# An antibody Fv against a YchJ family protein

The Fv covered a surface of the target, a YchJ family protein from Actinomycetes, where a helix, several strands and their connecting loops came together. Heavy CDR-H3 reached toward the helix and strands, CDR-H1 met a flanking loop, and light CDR-L2 lay along the strands.

Target sequence: SPTTKALYRERISAFVVGDAGYLLRTWHPATRPARLDVEGTADGPRWTGLEILTTTGGSAFHAEGTVAFRAHYTTADGPGVQEEHSRFLRHEGLWVYHSAL

Starting Fv sequences: VH: QVQLVQSGAEVKKPGASVKLSCKASGFISRYGVTSWVRQAPGQGLEWMGEIDLEDGETNYAQKFQGRVTITADTSTSTAYMELSSLRSEDTAVYYCARGSAVPNIFTGSTVYNPFHSWGQGTLVTVSS VL: DIQMTQSPSSLSASVGDKVTITCHASQGISTLLAWYQQKPGKAPKPLIYAADELLSGVPSRFSGGGSGADYTLTISSLQPEDFATYYCQQYYSPPWTFGQGTKVEIK

The predicted pose of the binder on its target:
């Protein structure tokens, strides 16, 4: 993706549909986990939405960008929210997710 | 929605132990974390400890360390709490409560949720 | 340990009044705060998680807010069934801790 905004939108779509492979492929190798469970089995989390709170940087002219968001989900034990302020960096010329700040 | 049903009231003498049970029904998640929370008469809520249902790991409040043991039998969806060396100040209603611990979607670190389900409570009376 | 302090400890209000209960944490807890309602002889009933997210079935007159170390529960128009004790609880860092409670009495 050419900007962190474009990558961010693509990763939002991947969260909604549970595409762990895409999320891992757009993850900086230094921080990438071996596995990401974004689409639950019968007893896993079901991701229901993503709220964008703030953003910084991430244009074609930036080397770094950030996004703050809330990710909504449910489990058999009820609903939950995950919040993160995410850092994005360029890796091999492309924007990727790096880490939580 | 998870439903939690607790064992019945207990009357104990000082120095004894008590073991309470908490059976879960409905959809059961391996991400569930079962806590025990007590409430002395006229007092507030006090967290005692928890067990993570995925790996059986326990955490106890320092006040109860050494006297409380929390266990689970996942085959029966039942958690247990045993409190030893009972004293009169242990007279309280004991609740089991269900939260969860879920991996962060970006980092894999643990994200906790609060107690969305509570058992009905079990009165334990400690008197001579 | 994160200490949670509620204010006021008790209050009396009339049906229809707006009621605000505050909860102060001894450090920032990043909105990881829950509110519970407890009626005499009953288990606590969850109302709010993540500081401002209502649980299913909770009347819309209940709302939550706040950030950092300071949080509020608001009942916009008090009803007779809202007589209860309210507790906040942080779930930012174990041990999980509760406020001391706020008893709401209907005049």
């Amino acid at each position: 993706s050419p900007t962190t905004k474009a990558l961010y939108r693509e990763r939002i779509s991947a969260f909604v549909v549970g595409d762990a492979g895409y999320l891992l492929r757009t993850w900086h190798p230094a921080t990438r986990p071996a596995r990401l469970d974004v689409e639950g089995t019968a007893d896993g989390p079901r991701w229901t939405g993503l709220e964008i709170l703030t953003t910084t940087g991430g244009s074609a002219f930036h080397a770094e960008g950030t996004v703050a968001f809330r990710a909504h989900y449910t489990t058999a034990d009820g609903p939950g929210v995950q919040e993160e302020h995410s850092r994005f960096l360029r890796h091999e010329g492309l924007w990727v997710y790096h880490s939580a700040l | 929605q998870v439903q939690l049903v607790q064992s019945g009231a207990e009357v104990k003498k000082p120095g004894a132990s008590v073991k309470l049970s908490c059976k879960a029904s409905g959809f059961i998640s391996r991400y569930g974390v079962t806590s025990w929370v007590r409430q002395a008469p006229g007092q507030g809520l006090e967290w005692m400890g928890e067990i993570d249902l995925e790996d059986g790991e326990t955490n106890y409040a320092q006040k109860f360390q050494g006297r409380v043991t929390i266990t689970a039998d996942t085959s029966t969806s039942t958690a247990y709490m045993e409190l030893s060396s009972l004293r009169s100040e242990d007279t309280a209603v004991y609740y089991c409560a269900r939260g969860s611990a879920v991996p962060n979607i970006f980092t894999g670190s643990t994200v906790y949720n609060p107690f969305h389900s509570w058992g009905q409570g079990t009165l334990v009376t400690v008197s001579s | 340990d994160i200490q949670m302090t509620q204010s006021p400890s008790s209050l009396s209000a009339s049906v229809g009044d707006k009621v605000t209960i505050t909860c102060h944490a001894s450090q920032g807890i990043s909105t990881l705060l829950a509110w519970y309602q407890q009626k005499p002889g009953k288990a606590p009933k969850p109302l709010i998680y993540a500081a401002d997210e209502l649980l299913s079935g909770v009347p819309s007159r209940f709302s939550g807010g706040g950030s950092g170390a300071d949080y509020t529960l608001t009942i916009s128009s008090l009803q007779p069934e809202d007589f209860a004790t309210y507790y906040c609880q942080q779930y930012y860092s174990p041990p999980w801790t509760f406020g001391q409670g706020t008893k709401v009495e209907i005049k």

Numbering runs sequentially along each chain and follows no antibody convention. All structures and binding effects here were computed, and none was measured. Each mutant carried one substitution in the incumbent, the best design up to that point, and was compared with it.

## Heavy R30Q

Heavy R30, in CDR-H1, only grazed target D43. The R30Q mutant was predicted to bind about as tightly as the incumbent, here the starting Fv, and was not kept. Glutamine brushed target T41, D43 and G44 without settling on any. Trading one loosely engaged polar side chain for another probably changed little.

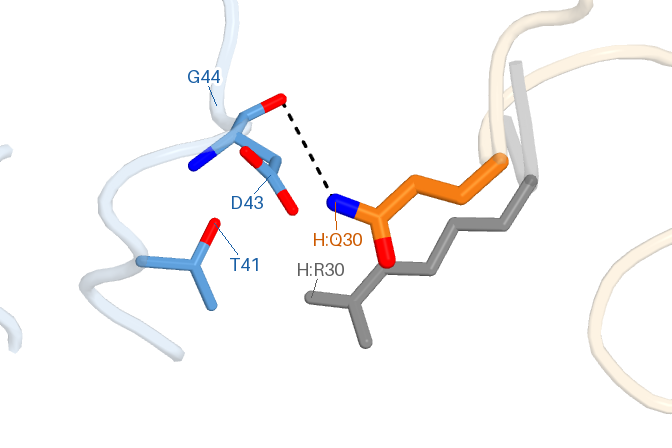
Heavy R30Q near target T41, D43 and G44, with the old binder overlaid on the new pose, the old side chain gray, the new one orange and target residues blue. In every panel, a dashed line is a polar contact in that particular model; the description keeps to bonds found in a majority of the models.

## Heavy I105S

Heavy I105, in CDR-H3, packed against target F15 and W47 and made a backbone hydrogen bond to target Q82. Serine appeared unfavorable to predicted binding and was dropped. It kept only the F15 contact, and heavy P103 also lost its backbone bond to Q82. New hydrogen bonds, from heavy N104 to Q82 and heavy S29 to target D77, did not compensate. A small hydroxyl side chain presumably left this aromatic pocket underfilled.

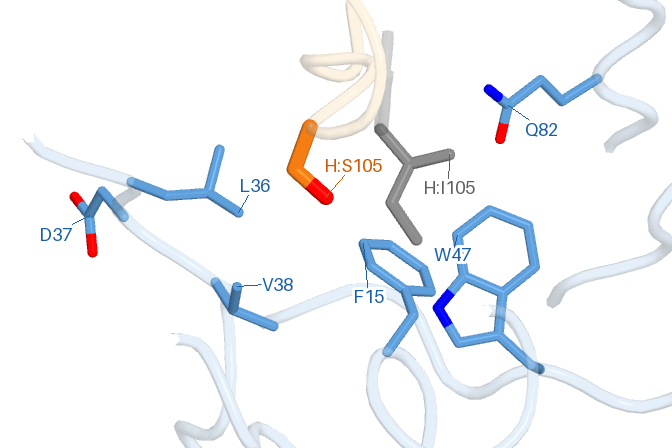
Heavy I105S with target F15, W47 and Q82.

## Light D52L

Light D52, in CDR-L2, formed a salt bridge with target R70. For D52L, the computed verdict was no real change, and the incumbent stood. Leucine scarcely reached R70, so the bridge seemed dispensable, perhaps because neighboring light E53 could pair with the same arginine.

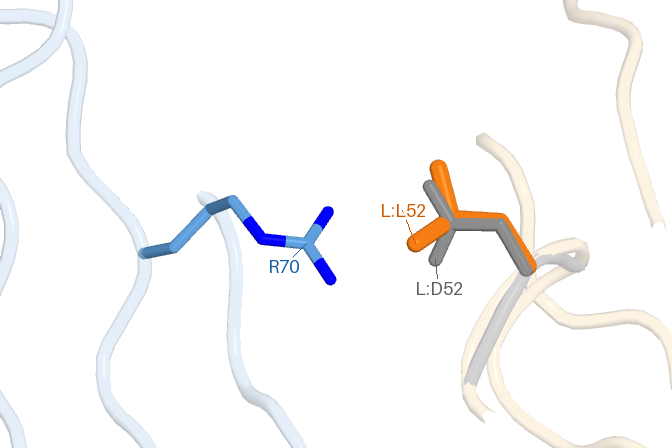
Light D52L beside target R70, with the old binder overlaid on the new pose.

## Light L55T

Light L55, also in CDR-L2, rested against target P79. With threonine there, expected binding was on par with the incumbent's, so leucine stayed. Threonine held no lasting target contact, while heavy F27 gained packing on target D43 and heavy H116 on target D77. Either these offset the loss or the leucine contact had been worth little.

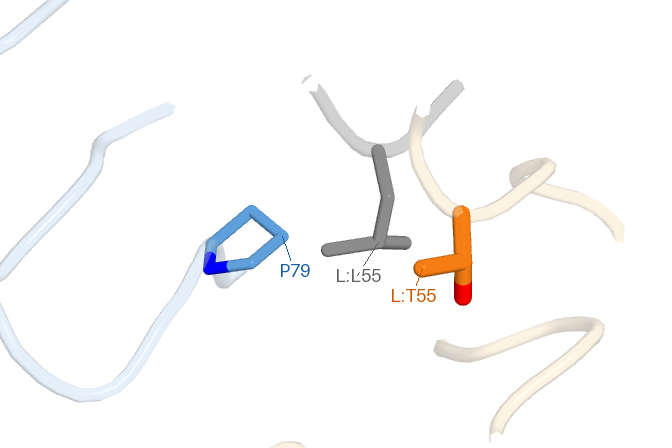
Light L55T beside target P79.

## Heavy S100P

Heavy S100, in CDR-H3, lay just within reach of target T75 and D77. In the S100P mutant the modelled interaction was preserved, and the incumbent remained. Proline packed on target D77 and G78. Elsewhere, heavy Y31 bonded to the backbone of target E39, heavy V102 reached target W47, and heavy F106 reached target R11. Why these additions brought no gain was not evident from the contacts.

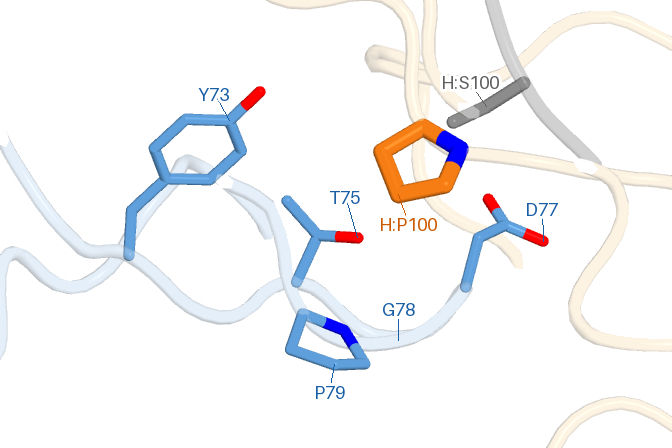
Heavy S100P with target T75, D77 and G78.

## Heavy V102L

Heavy V102, in CDR-H3, sat against target P45 and Y73. Changing it to leucine left the predicted grip as it was, and valine was retained. Leucine touched the same two rings, suggesting that the site accepted a slightly larger aliphatic group without rewarding it.

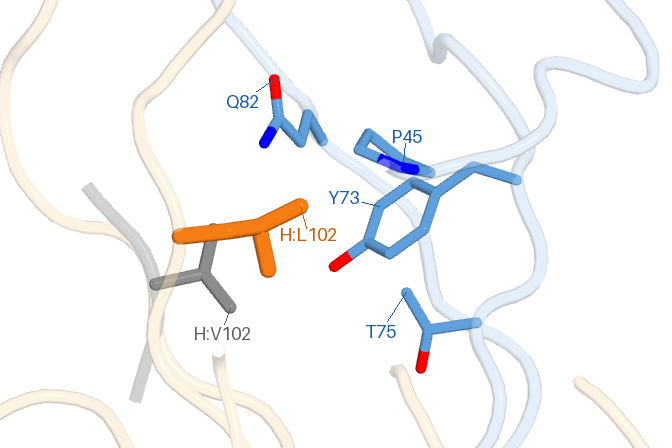
Heavy V102L with target P45 and Y73.

## Heavy F106I

Heavy F106, in CDR-H3, packed on target F69. The F106I mutant was predicted to be a tighter binder and became the incumbent. Isoleucine kept F69 and added target Y8, I12 and Y97, while heavy S29 came against target A76. Though smaller, the aliphatic side chain apparently fitted between helix and strands better than a rigid, flat ring.

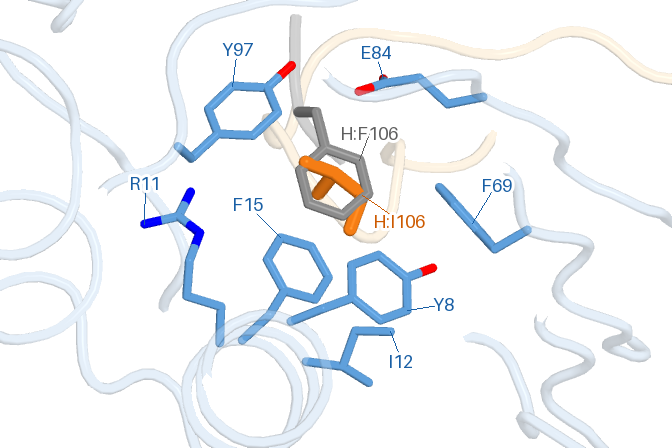
Heavy F106I among target Y8, I12, F69 and Y97.

## Heavy T107N

Next along the loop, heavy T107 lay against target W27 and Y97. Placed in the F106I incumbent, asparagine appeared to favor predicted binding and was carried forward. It kept both aromatic contacts and added hydrogen bonds to target E84 and Y97, and heavy R30 gained a salt bridge with target E39. The amide probably reached polar partners that threonine's shorter hydroxyl could not.

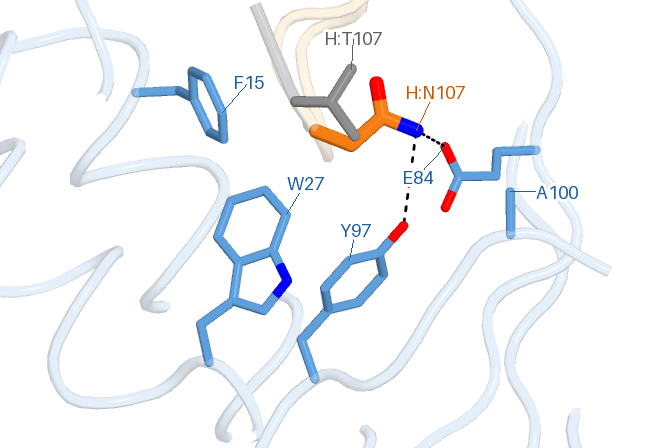
Heavy T107N with target W27, E84 and Y97.

## Heavy F27I

Heavy F27, in CDR-H1, made only glancing contact with target A76. The computed call for F27I was unchanged binding, leaving F106I+T107N as the incumbent. Isoleucine was just as loosely engaged with A76, so this position seemed peripheral.

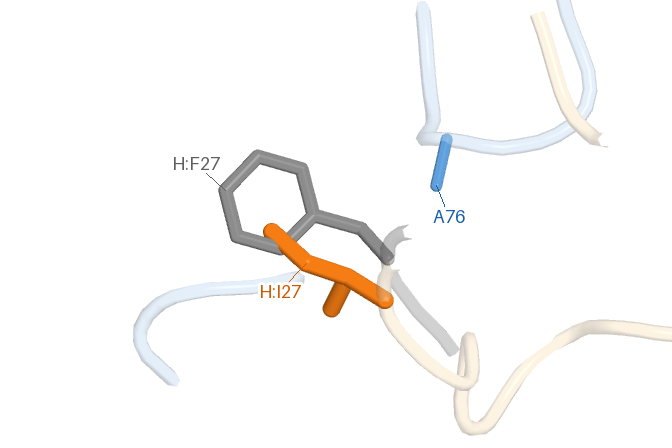
Heavy F27I beside target A76.

## Heavy G108T

Heavy G108, in CDR-H3, skimmed target F15. The G108T mutant was expected to bind more weakly than the incumbent and was set aside. Threonine found target P33, but heavy I106 lost its packing on target E84. Glycine permits backbone angles that a beta-branched residue resists, so the substitution may have distorted the loop's tip.

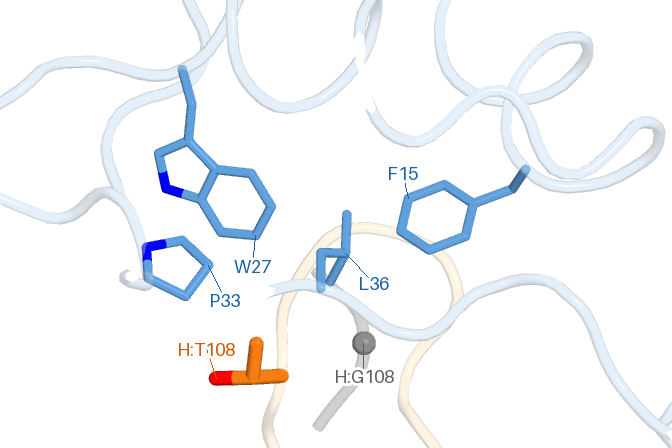
Heavy G108T with target F15, W27, P33 and L36.

## Heavy V111L

Heavy V111, further along CDR-H3, leaned on target Q82. In the V111L mutant the modelled interaction was weakened, so valine stayed. Leucine still touched Q82, and heavy R30 gained a hydrogen bond to the backbone of target G40, but heavy I106 again lost target E84. The longer side chain may have nudged the loop out of position.

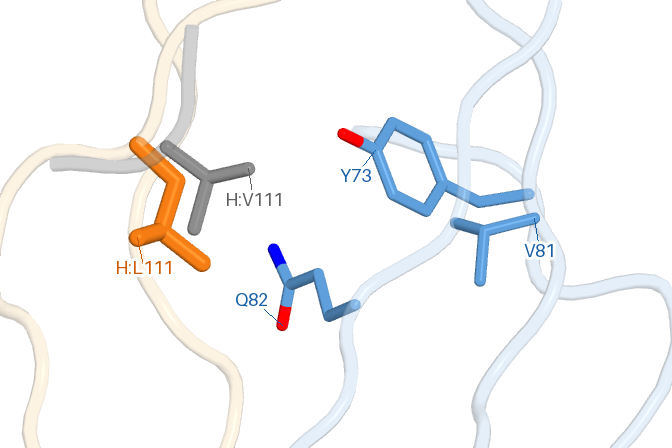
Heavy V111L with target Y73, V81 and Q82.

## Heavy V102H

Heavy V102 still lay against target P45 and Y73. Replacing it with histidine loosened the predicted grip greatly, and the mutant was discarded. Histidine kept both contacts and hydrogen-bonded to Y73, while heavy N113 gained packing on Y73 and heavy N104 engaged target Q82. However, heavy P103 lost its backbone bond to Q82, and heavy I106 lost target I12. Since leucine had been tolerated, the ring's shape or polarity probably unseated the loop.

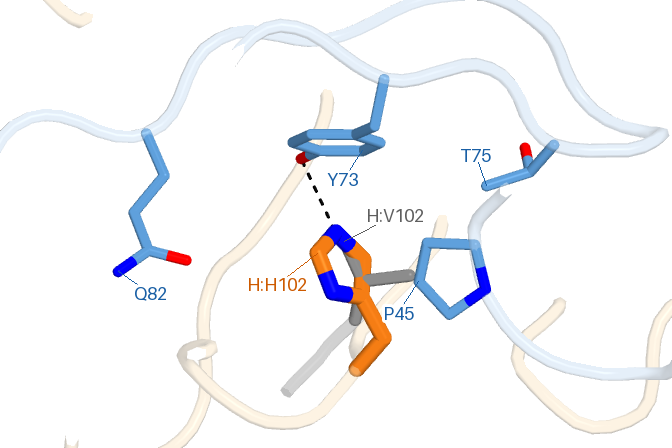
Heavy V102H with target P45, Y73 and Q82.

## Heavy I106M

In the incumbent, heavy I106 touched target Y8, I12, F69, E84 and Y97, with a backbone hydrogen bond to target R11. The I106M mutant was predicted to bind more tightly and took over as incumbent. Methionine kept all of these and added packing on target R11 and F88, although heavy R30 lost its bridge to target E39. A long, flexible chain could plausibly follow this pocket further than either phenylalanine or isoleucine.

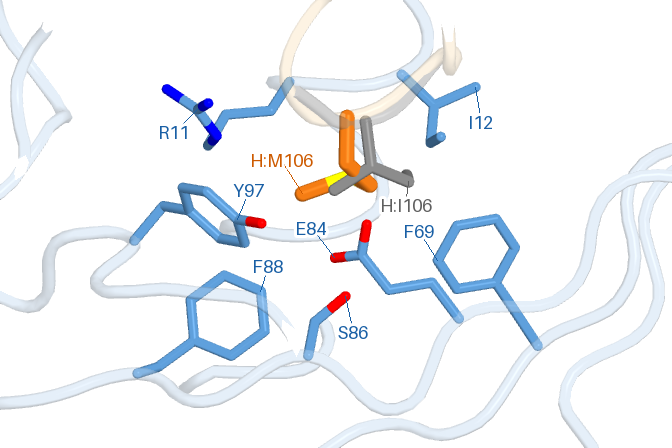
Heavy I106M among target R11, I12, F69, E84, F88 and Y97.

## Light E53R

Light E53, in CDR-L2, formed a salt bridge with target R70 and packed on target V81. Reversing its charge seemed inconsequential for predicted binding, and glutamate was retained. Arginine gave up both contacts and lay against target H72, while light A50 also lost V81. As with D52L, the remaining acid may have sufficed for R70.

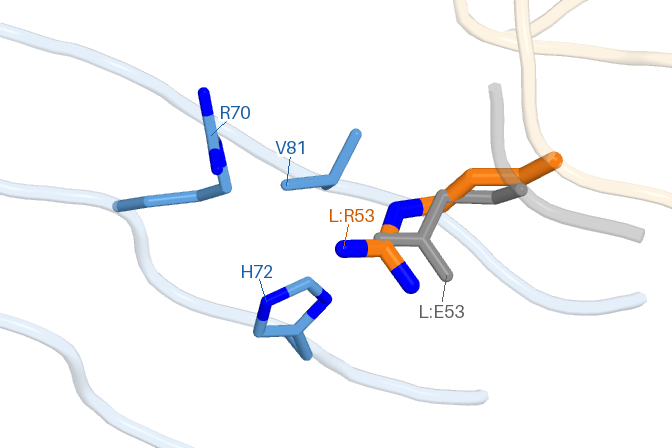
Light E53R with target R70, H72 and V81.

## Heavy I105W

Heavy I105 now nestled against target I12, F15, W47 and F69, its backbone bonded to target Q82. For I105W the prediction was much weaker binding, and the incumbent held. Tryptophan kept I12 and the backbone bond but exchanged the aromatic contacts for target A71 and Q82. Heavy N107 lost its hydrogen bond to target Y97, while heavy H116 gained packing on target D77. The pocket that serine seemed to underfill was probably too tight for an indole.

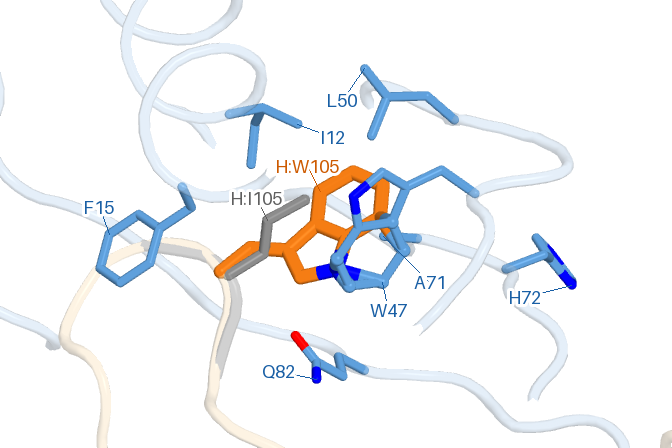
Heavy I105W with target I12, F15, W47, A71 and Q82.

## The resulting design

The best design carried heavy F106M+T107N, with the light chain unchanged. It was predicted to bind far better than the starting Fv, and its interface was modelled with confidence.

Final Fv sequences: VH: QVQLVQSGAEVKKPGASVKLSCKASGFISRYGVTSWVRQAPGQGLEWMGEIDLEDGETNYAQKFQGRVTITADTSTSTAYMELSSLRSEDTAVYYCARGSAVPNIMNGSTVYNPFHSWGQGTLVTVSS VL: DIQMTQSPSSLSASVGDKVTITCHASQGISTLLAWYQQKPGKAPKPLIYAADELLSGVPSRFSGGGSGADYTLTISSLQPEDFATYYCQQYYSPPWTFGQGTKVEIK

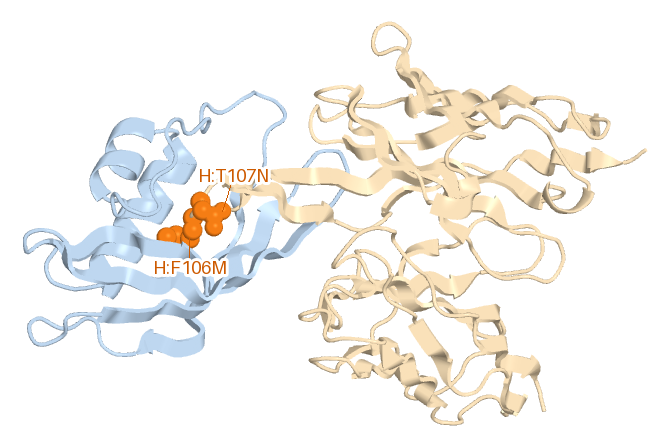
The final complex, with the target pale blue, the binder pale orange and side chains differing from the start as orange spheres.

## What the target wants

The predictions favored a well-seated CDR-H3 tip. Heavy 105 called for a medium aliphatic side chain, isoleucine, against target I12, F15, W47 and F69. Heavy 106 did best with flexible methionine, reaching target Y8, F88 and Y97, and heavy 107 with asparagine, bonding to target E84 and Y97.

Around that core, the models preferred valine or leucine at heavy 102, glycine at heavy 108 and valine at heavy 111. The backbone bonds from heavy P103 and I105 to target Q82 looked worth protecting. The substitutions tried in CDR-H1 and CDR-L2 made little predicted difference, even when they removed a salt bridge.

The predictions argued against serine or tryptophan at heavy 105, histidine at heavy 102, and added bulk at heavy 108 or 111, where any new contacts came at the apparent cost of the loop's fit.